Student: The target is a HigA2-like helix-turn-helix domain-containing protein from Hyphomicrobiales: MTQLEYDNIFEAITDDPIEAADLTLRSDLVNTLVAIFKERGWKNADIGAALDIPQSRVSELVRGKIAILSIQKLFGYLAVLGYRFKPSLDGNHHVVCRVEEKQKEAA

The starting minibinder has 73 residues: NNIRIIRIPGLEAEVGESVKIRLNPGELRPKEGAELVVELFKMTNDISLTVNADEEEEKIFREFLEEVKKYLQ

Predicted starting complex, target first:
Amino acid sequence: MTQLEYDNIFEAITDDPIEAADLTLRSDLVNTLVAIFKERGWKNADIGAALDIPQSRVSELVRGKIAILSIQKLFGYLAVLGYRFKPSLDGNHHVVCRVEEKQKEAA
Amino acid sequence: NNIRIIRIPGLEAEVGESVKIRLNPGELRPKEGAELVVELFKMTNDISLTVNADEEEEKIFREFLEEVKKYLQ
């Protein structure tokens, strides 16, 4: 009987710690996007229109197909929705990430 | 403060701010276990895993991991 422990299940899925961290962040970003869609009452057609992507890409996104969804694309979707991320190193040696909502200019 | 326990054969999930999963693969149905894990990913990606397995049961554990990977594709 052997006991194996993984601090994060993605570390069991892959033995590459960079890939595990990548999948973890993809999962967080997808969950965030889906929560935004739900809060706004968007259906798949609304999501596709808002992000300017085909319904097949919307389906992959809402189903959480993180193996084929890059971090760059997921941050891009958040940027289209007006969310910008500002990572920095604070004075206590912690990496922090501030989230800004881009203010629309008056028409 | 609010901890839920979800149990299926071979898998116990303690659900709070994070999820702690204990696996006994000898009783586990890999597809059913993977379906539960995928649903838990919709809540949080902070999922830890403890596995108690002998050499024969390790094959079932690997099948479970492959099923999780399939849902991510």
């Amino acid at each position: 009987m052997t006991q194996l422990e993984y601090d994060n299940i993605f570390e069991a899925i892959t033995d590459d710690p960079i890939e595990a961290a990548d999948l973890t962040l993809r999962s967080d970003l997808v969950n965030t996007l889906v929560a935004i869609f739900k809060e706004r009452g968007w259906k798949n057609a609304d999501i596709g229109a808002a992000l300017d992507i085909p319904q097949s890409r919307v389906s992959e996104l809402v189903r959480g197909k993180i193996a084929i969804l890059s971090i760059q694309k997921l941050f891009g979707y958040l940027a289209v929705l007006g969310y910008r991320f500002k990572p920095s190193l604070d004075g206590n040696h912690h990496v922090v990430c501030r989230v800004e909502e881009k203010q629309k200019e008056a028409a | 403060n609010n901890i839920r326990i979800i149990r299926i054969p071979g898998l116990e999930a303690e659900v709070g701010e994070s999820v702690k999963i204990r696996l006994n693969p000898g009783e586990l149905r890999p597809k059913e276990g993977a379906e539960l894990v995928v649903e838990l990913f919709k809540m949080t990606n902070d999922i830890s895993l403890t596995v108690n397995a002998d050499e024969e049961e390790e094959k079932i554990f690997r099948e479970f991991l492959e099923e999780v990977k399939k849902y991510l594709q």

Where do they meet?

Tutor: The binder's fourth strand pairs with the target's N-terminal strand. Its first helix lies against target I9 and F10, the following loop reaches target D28, and its second helix runs past target A12 and I13 to meet K65 through A67. All structures and binding outcomes here are computed predictions, not measurements.

Student: With the start as our baseline, is N52→E/A53→L expected to increase affinity?

Tutor: No, essentially no change is expected. Binder position 52 trades a hydrogen bond to target Q3 for packing, while 53 keeps its backbone pairing with target T2. The baseline stays, since only improvements carry forward.

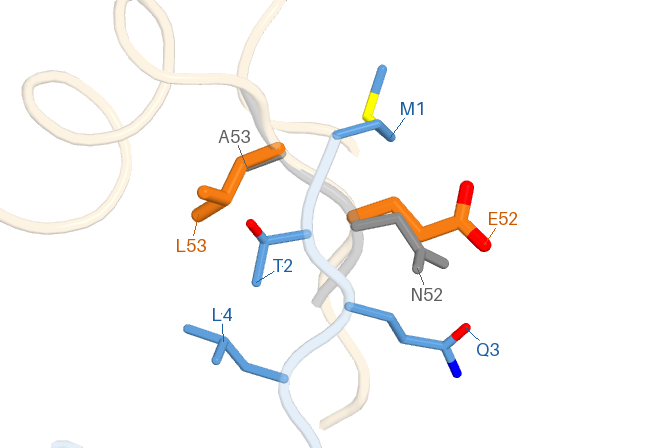
N52→E/A53→L beside target M1 through L4, with old side chains gray, new ones orange and target residues blue. Only one of the repeated predictions is pictured each time, with dashes for its possible hydrogen bonds; the text goes by what most predictions agree on, which may be fewer bonds.

Student: Which way does affinity move with F61→L?

Tutor: Downward, in the prediction. Binder F61 rests against target Y6 from the second helix, whereas leucine finds no lasting contact, perhaps for lack of reach. A new salt bridge from binder K69 to target E19 apparently cannot compensate.

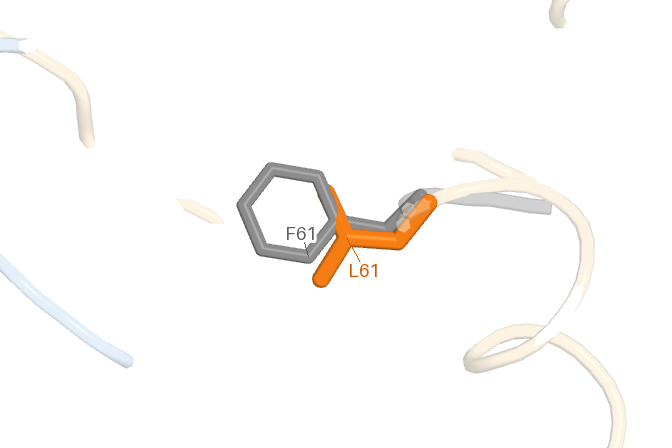
F61→L, with the old binder laid onto the new pose and no target residue close enough to draw.

Student: What is the predicted consequence of F41→D/V51→L?

Tutor: Decline, and a large one. Binder F41 covers target I9 and F10, and binder V51 pairs with target L4, but this design has no reliable placement. Putting a charge against a hydrophobic patch is a plausible cause, though the two swaps cannot be separated.

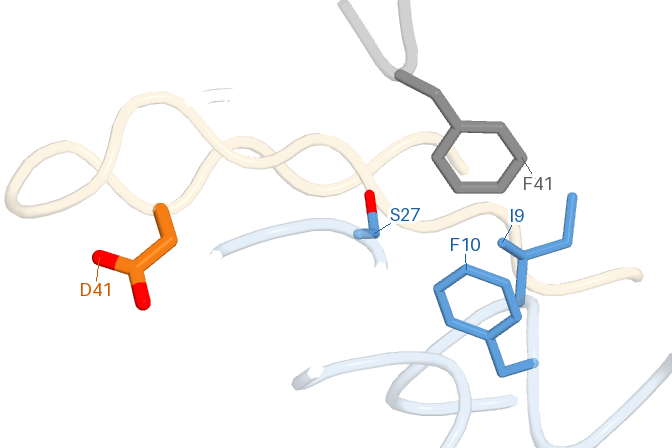
F41→D laid onto the earlier design's pose, near target I9, F10 and S27.

Student: Is the F41→M design predicted to be the better binder?

Tutor: Yes, far better, and it becomes the baseline. Methionine on the first helix keeps the packing against target F10 and the backbone hydrogen bond to target N31, but leaves target I9. Binder F61 also reaches target L4. A flexible hydrophobic chain may fit more easily than a ring, although the contacts hardly explain so large a gain.

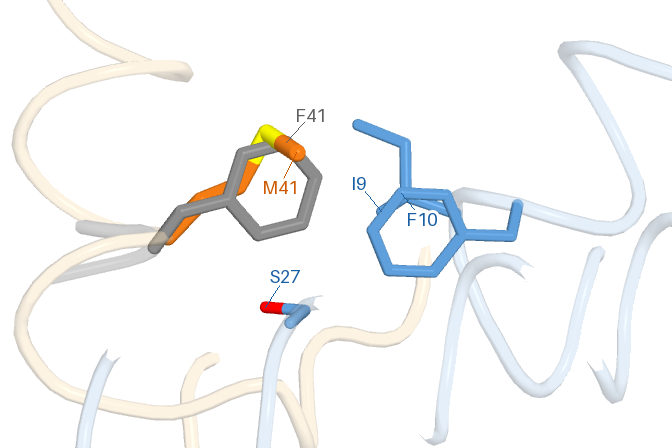
F41→M beside target I9, F10 and S27.

Student: How does L72→V compare with that baseline?

Tutor: It probably underperforms by a wide margin. Binder L72, ending the second helix, forms backbone hydrogen bonds with target I66 and A67. Valine still packs there but loses both, and binder Y71 loses its bond to target K65. Branching so near the backbone may disturb this geometry.

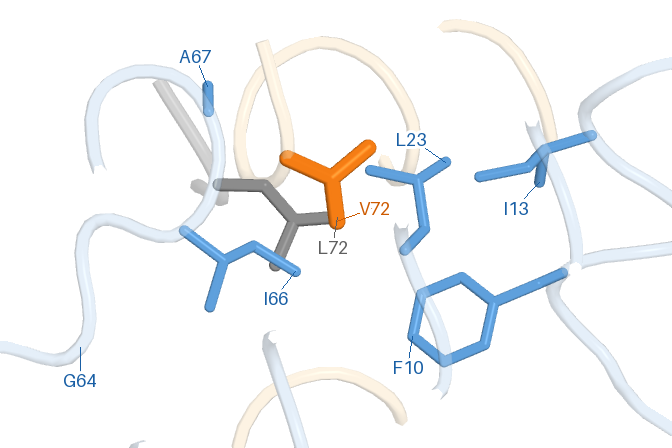
L72→V among target F10, I13, I66 and A67.

Student: Is complex formation favoured or disfavoured by K69→F?

Tutor: Neither, by prediction. Both side chains lean on target I13 from the second helix, and the ring's extra contact with target A67 brings no evident benefit.

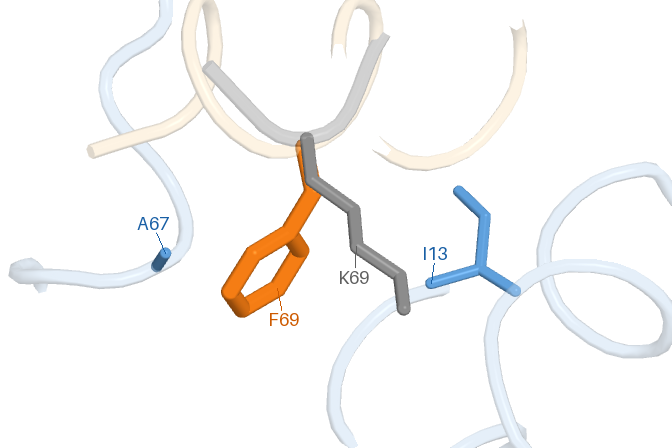
K69→F beside target I13 and A67.

Student: Is L72→Y expected to increase affinity?

Tutor: No, a large decrease is expected. Tyrosine keeps the backbone bond to target A67 but loses the one to I66. Further away, binder I47 loses its pairing and packing with target I9, suggesting that the bulky ring shifts how the binder sits.

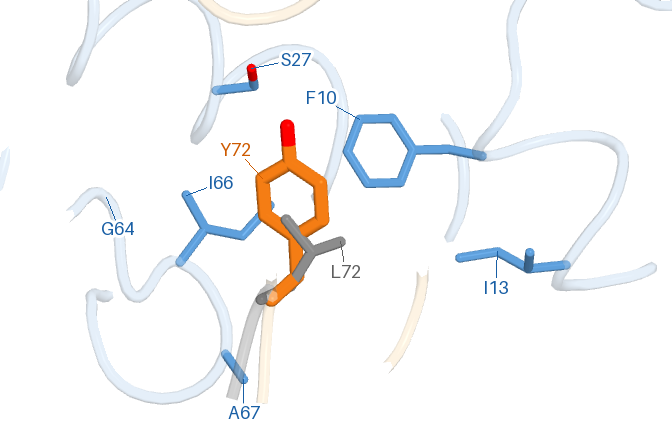
L72→Y among target F10, I13, S27, I66 and A67.

Student: Which direction does affinity take with Y71→R?

Tutor: It is predicted to stay put. Either residue bonds to target K65 through its own backbone, which may be why such different side chains are tolerated.

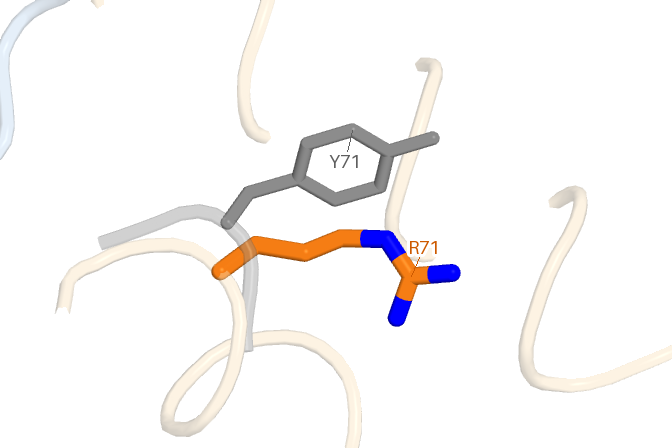
Y71→R, with no target residue close enough to draw.

Student: Can you give the predicted effect of T50→I/N52→E?

Tutor: None. Isoleucine lies against target Q3 as threonine does. Glutamate gives up asparagine's hydrogen bond to that residue and only grazes the target's N-terminus, so this bond seems dispensable.

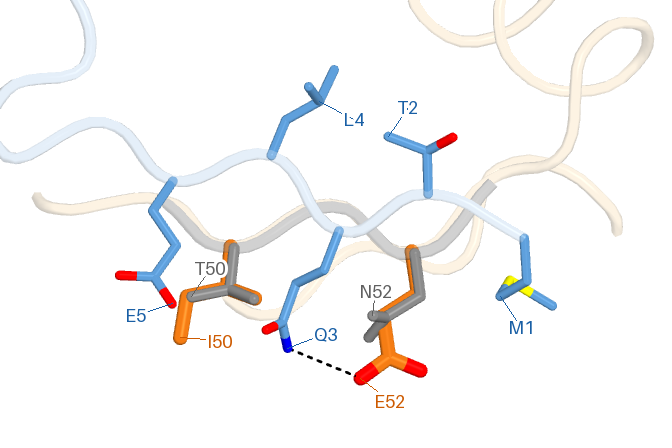
T50→I/N52→E alongside target M1 through E5.

Student: Is L49→V/D54→Y predicted to bind better?

Tutor: No, far worse. In the baseline, binder L49 pairs with target Y6 and packs against it, while loop residue D54 just brushes target M1. The new design has no dependable docked arrangement. Shortening the leucine may remove important packing, but the tyrosine could also be responsible.

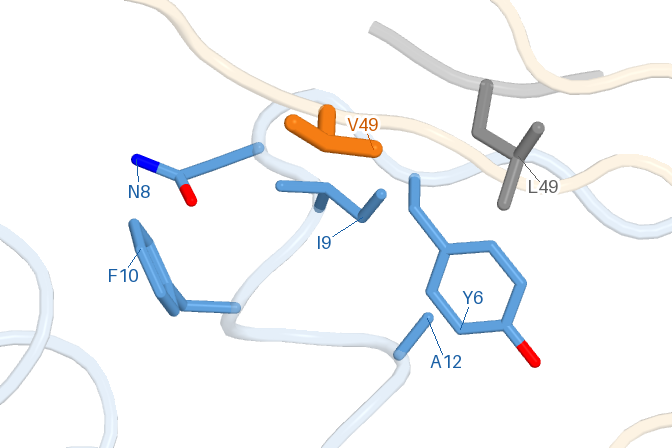
L49→V laid onto the earlier design's pose, near target Y6, I9 and A12.

Student: How does M41→L/E58→L fare against the baseline?

Tutor: It probably outperforms it, and both swaps carry forward. Binder L41 keeps methionine's contacts with target F10 and N31. Position 58, on the second helix, goes from skimming target T2 to skimming L4, and binder N45 gains a backbone bond to target N8. Hydrophobic fit may improve, but neither swap can take the credit alone.

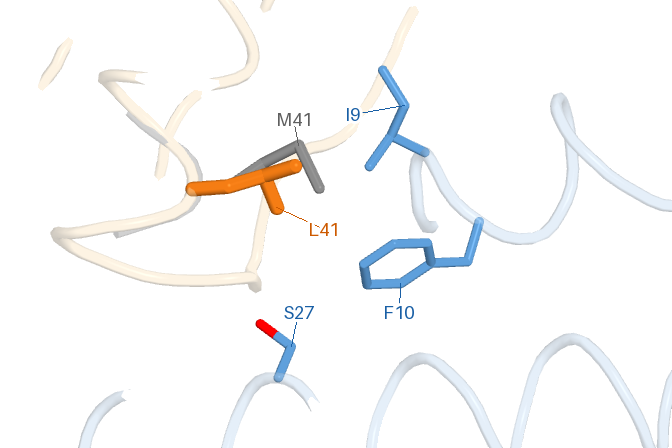
M41→L beside target I9, F10 and S27.

Student: Does D54→T favour or disfavour the complex?

Tutor: Neither; predicted binding is about the same. Threonine sits more fully against target M1 than aspartate does, but this contact at the chain's tip appears to matter little.

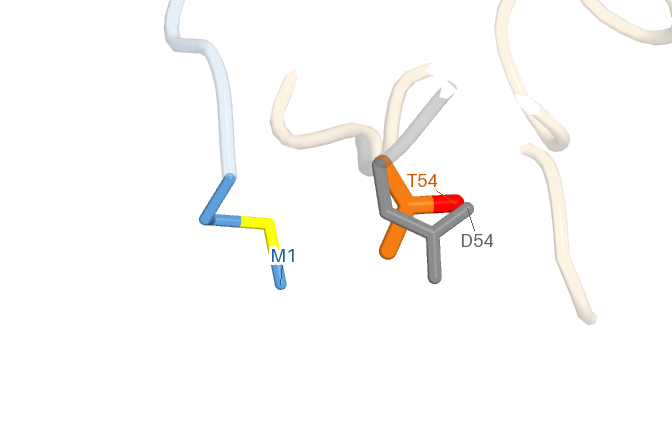
D54→T beside target M1.

Student: Should we expect higher affinity from N45→S?

Tutor: Yes, an increase is expected, making this the baseline. In the binder's loop, asparagine hydrogen bonds to target N8, T24, S27 and D28. Serine keeps only the backbone bond to N8 and the bond to D28. A small polar group may serve that aspartate with less strain, though the contacts alone do not explain the gain.

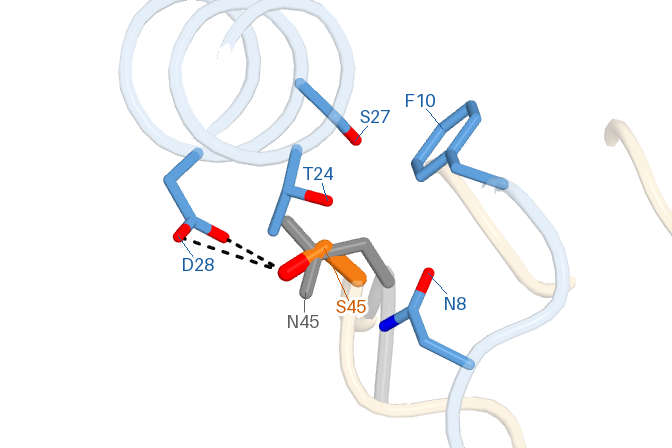
N45→S among target N8, T24, S27 and D28.

Student: Where does affinity go with T50→I alone?

Tutor: Nowhere much, according to the prediction. Both residues have the branched shape that suits a strand, and both touch target Q3, so the hydroxyl seems unnecessary.

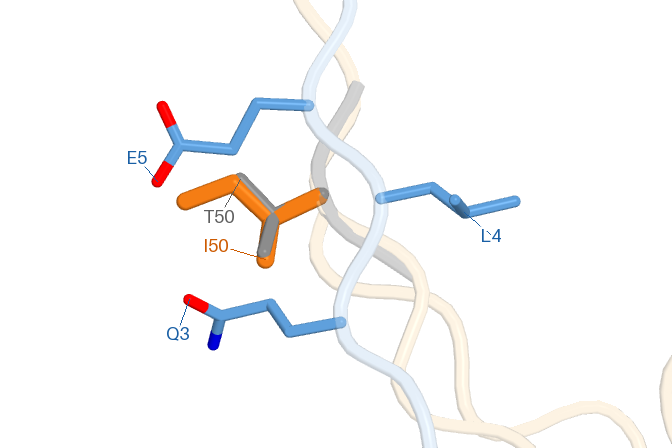
T50→I beside target Q3, L4 and E5.

Student: What verdict describes the predicted effect of S45→H/Y71→W?

Tutor: Decline, a steep one. Histidine still bonds to target D28, but presses against it and T24 and loses the backbone bond to target N8. Tryptophan preserves the backbone bond to target K65. Crowding at 45 is my inference, although neither swap appears alone.

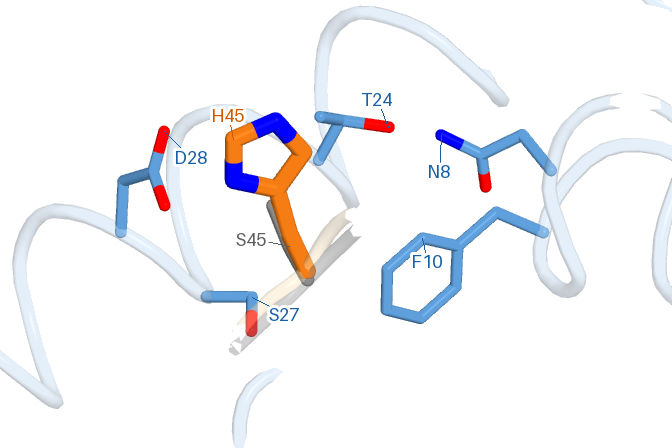
S45→H among target N8, T24, S27 and D28.

Student: Is I47→F predicted to make a better binder?

Tutor: No, a worse one. Phenylalanine still touches target I9, but the strand's backbone pairing with it disappears. Binder V37 also loses target I9, and binder S45 loses target N8. The larger ring may push this segment out of place.

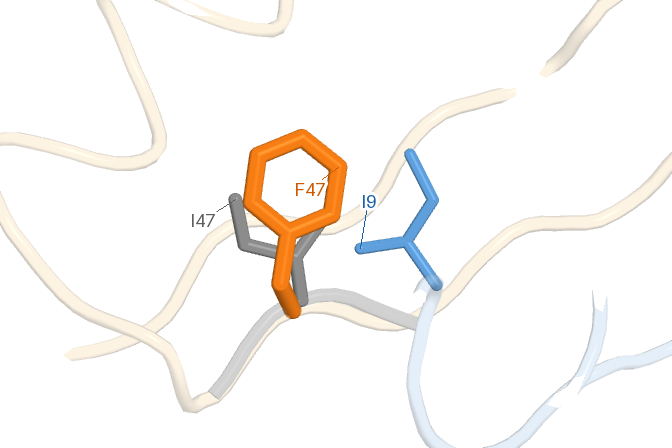
I47→F beside target I9.

Student: How does L72→M measure up to the baseline?

Tutor: It probably matches it. Methionine keeps the packing on target I66, adds target I13, and preserves the backbone bonds to both I66 and A67. Valine and tyrosine each disrupt that pairing, which may explain the difference.

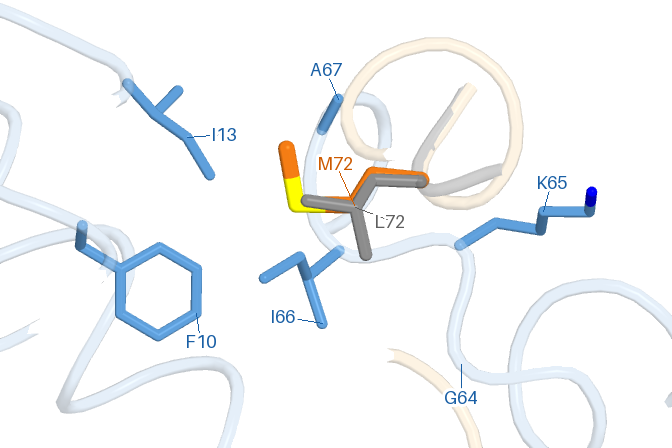
L72→M among target F10, I13, I66 and A67.

Student: Which design is best overall?

Tutor: The one carrying F41→L/N45→S/E58→L: NNIRIIRIPGLEAEVGESVKIRLNPGELRPKEGAELVVELLKMTSDISLTVNADEEELKIFREFLEEVKKYLQ

It is predicted to bind far better than the start, with a confidently modelled interface.

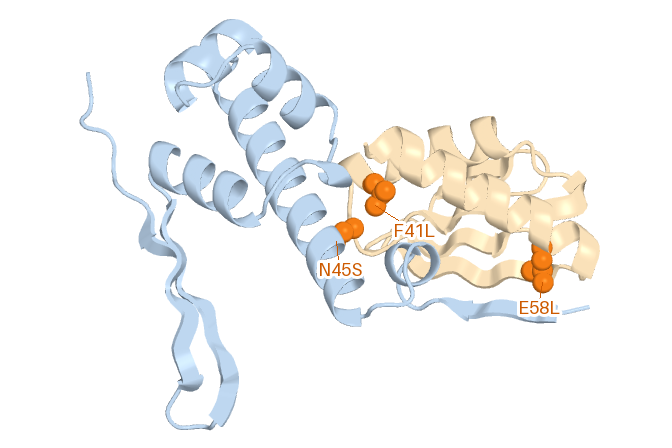
The whole final complex, with the target pale blue, the binder pale orange and side chains that differ from the start as orange spheres.

Student: So what does this target want from a binder?

Tutor: The predictions favour backbone pairing in two places: binder 47, 49, 51 and 53 along the target's N-terminal stretch, and binder 72 against target I66 and A67. Around that pairing, they favour isoleucine at 47, phenylalanine at 61, leucine or methionine at 41 and 72, and a small polar serine at 45 facing target D28. Leucines at 49 and 58 are worth keeping, though their evidence comes from paired swaps. Binder positions 50, 52, 53, 54, 69 and 71 each tolerate some change without gain.

The predictions argue against aromatic rings at 41, 47 and 72, valine at 72 and leucine at 61. Less certainly, they argue against aspartate at 41, histidine at 45 and valine at 49. Overall, they reward side chains that fit while leaving the backbone hydrogen bonds intact.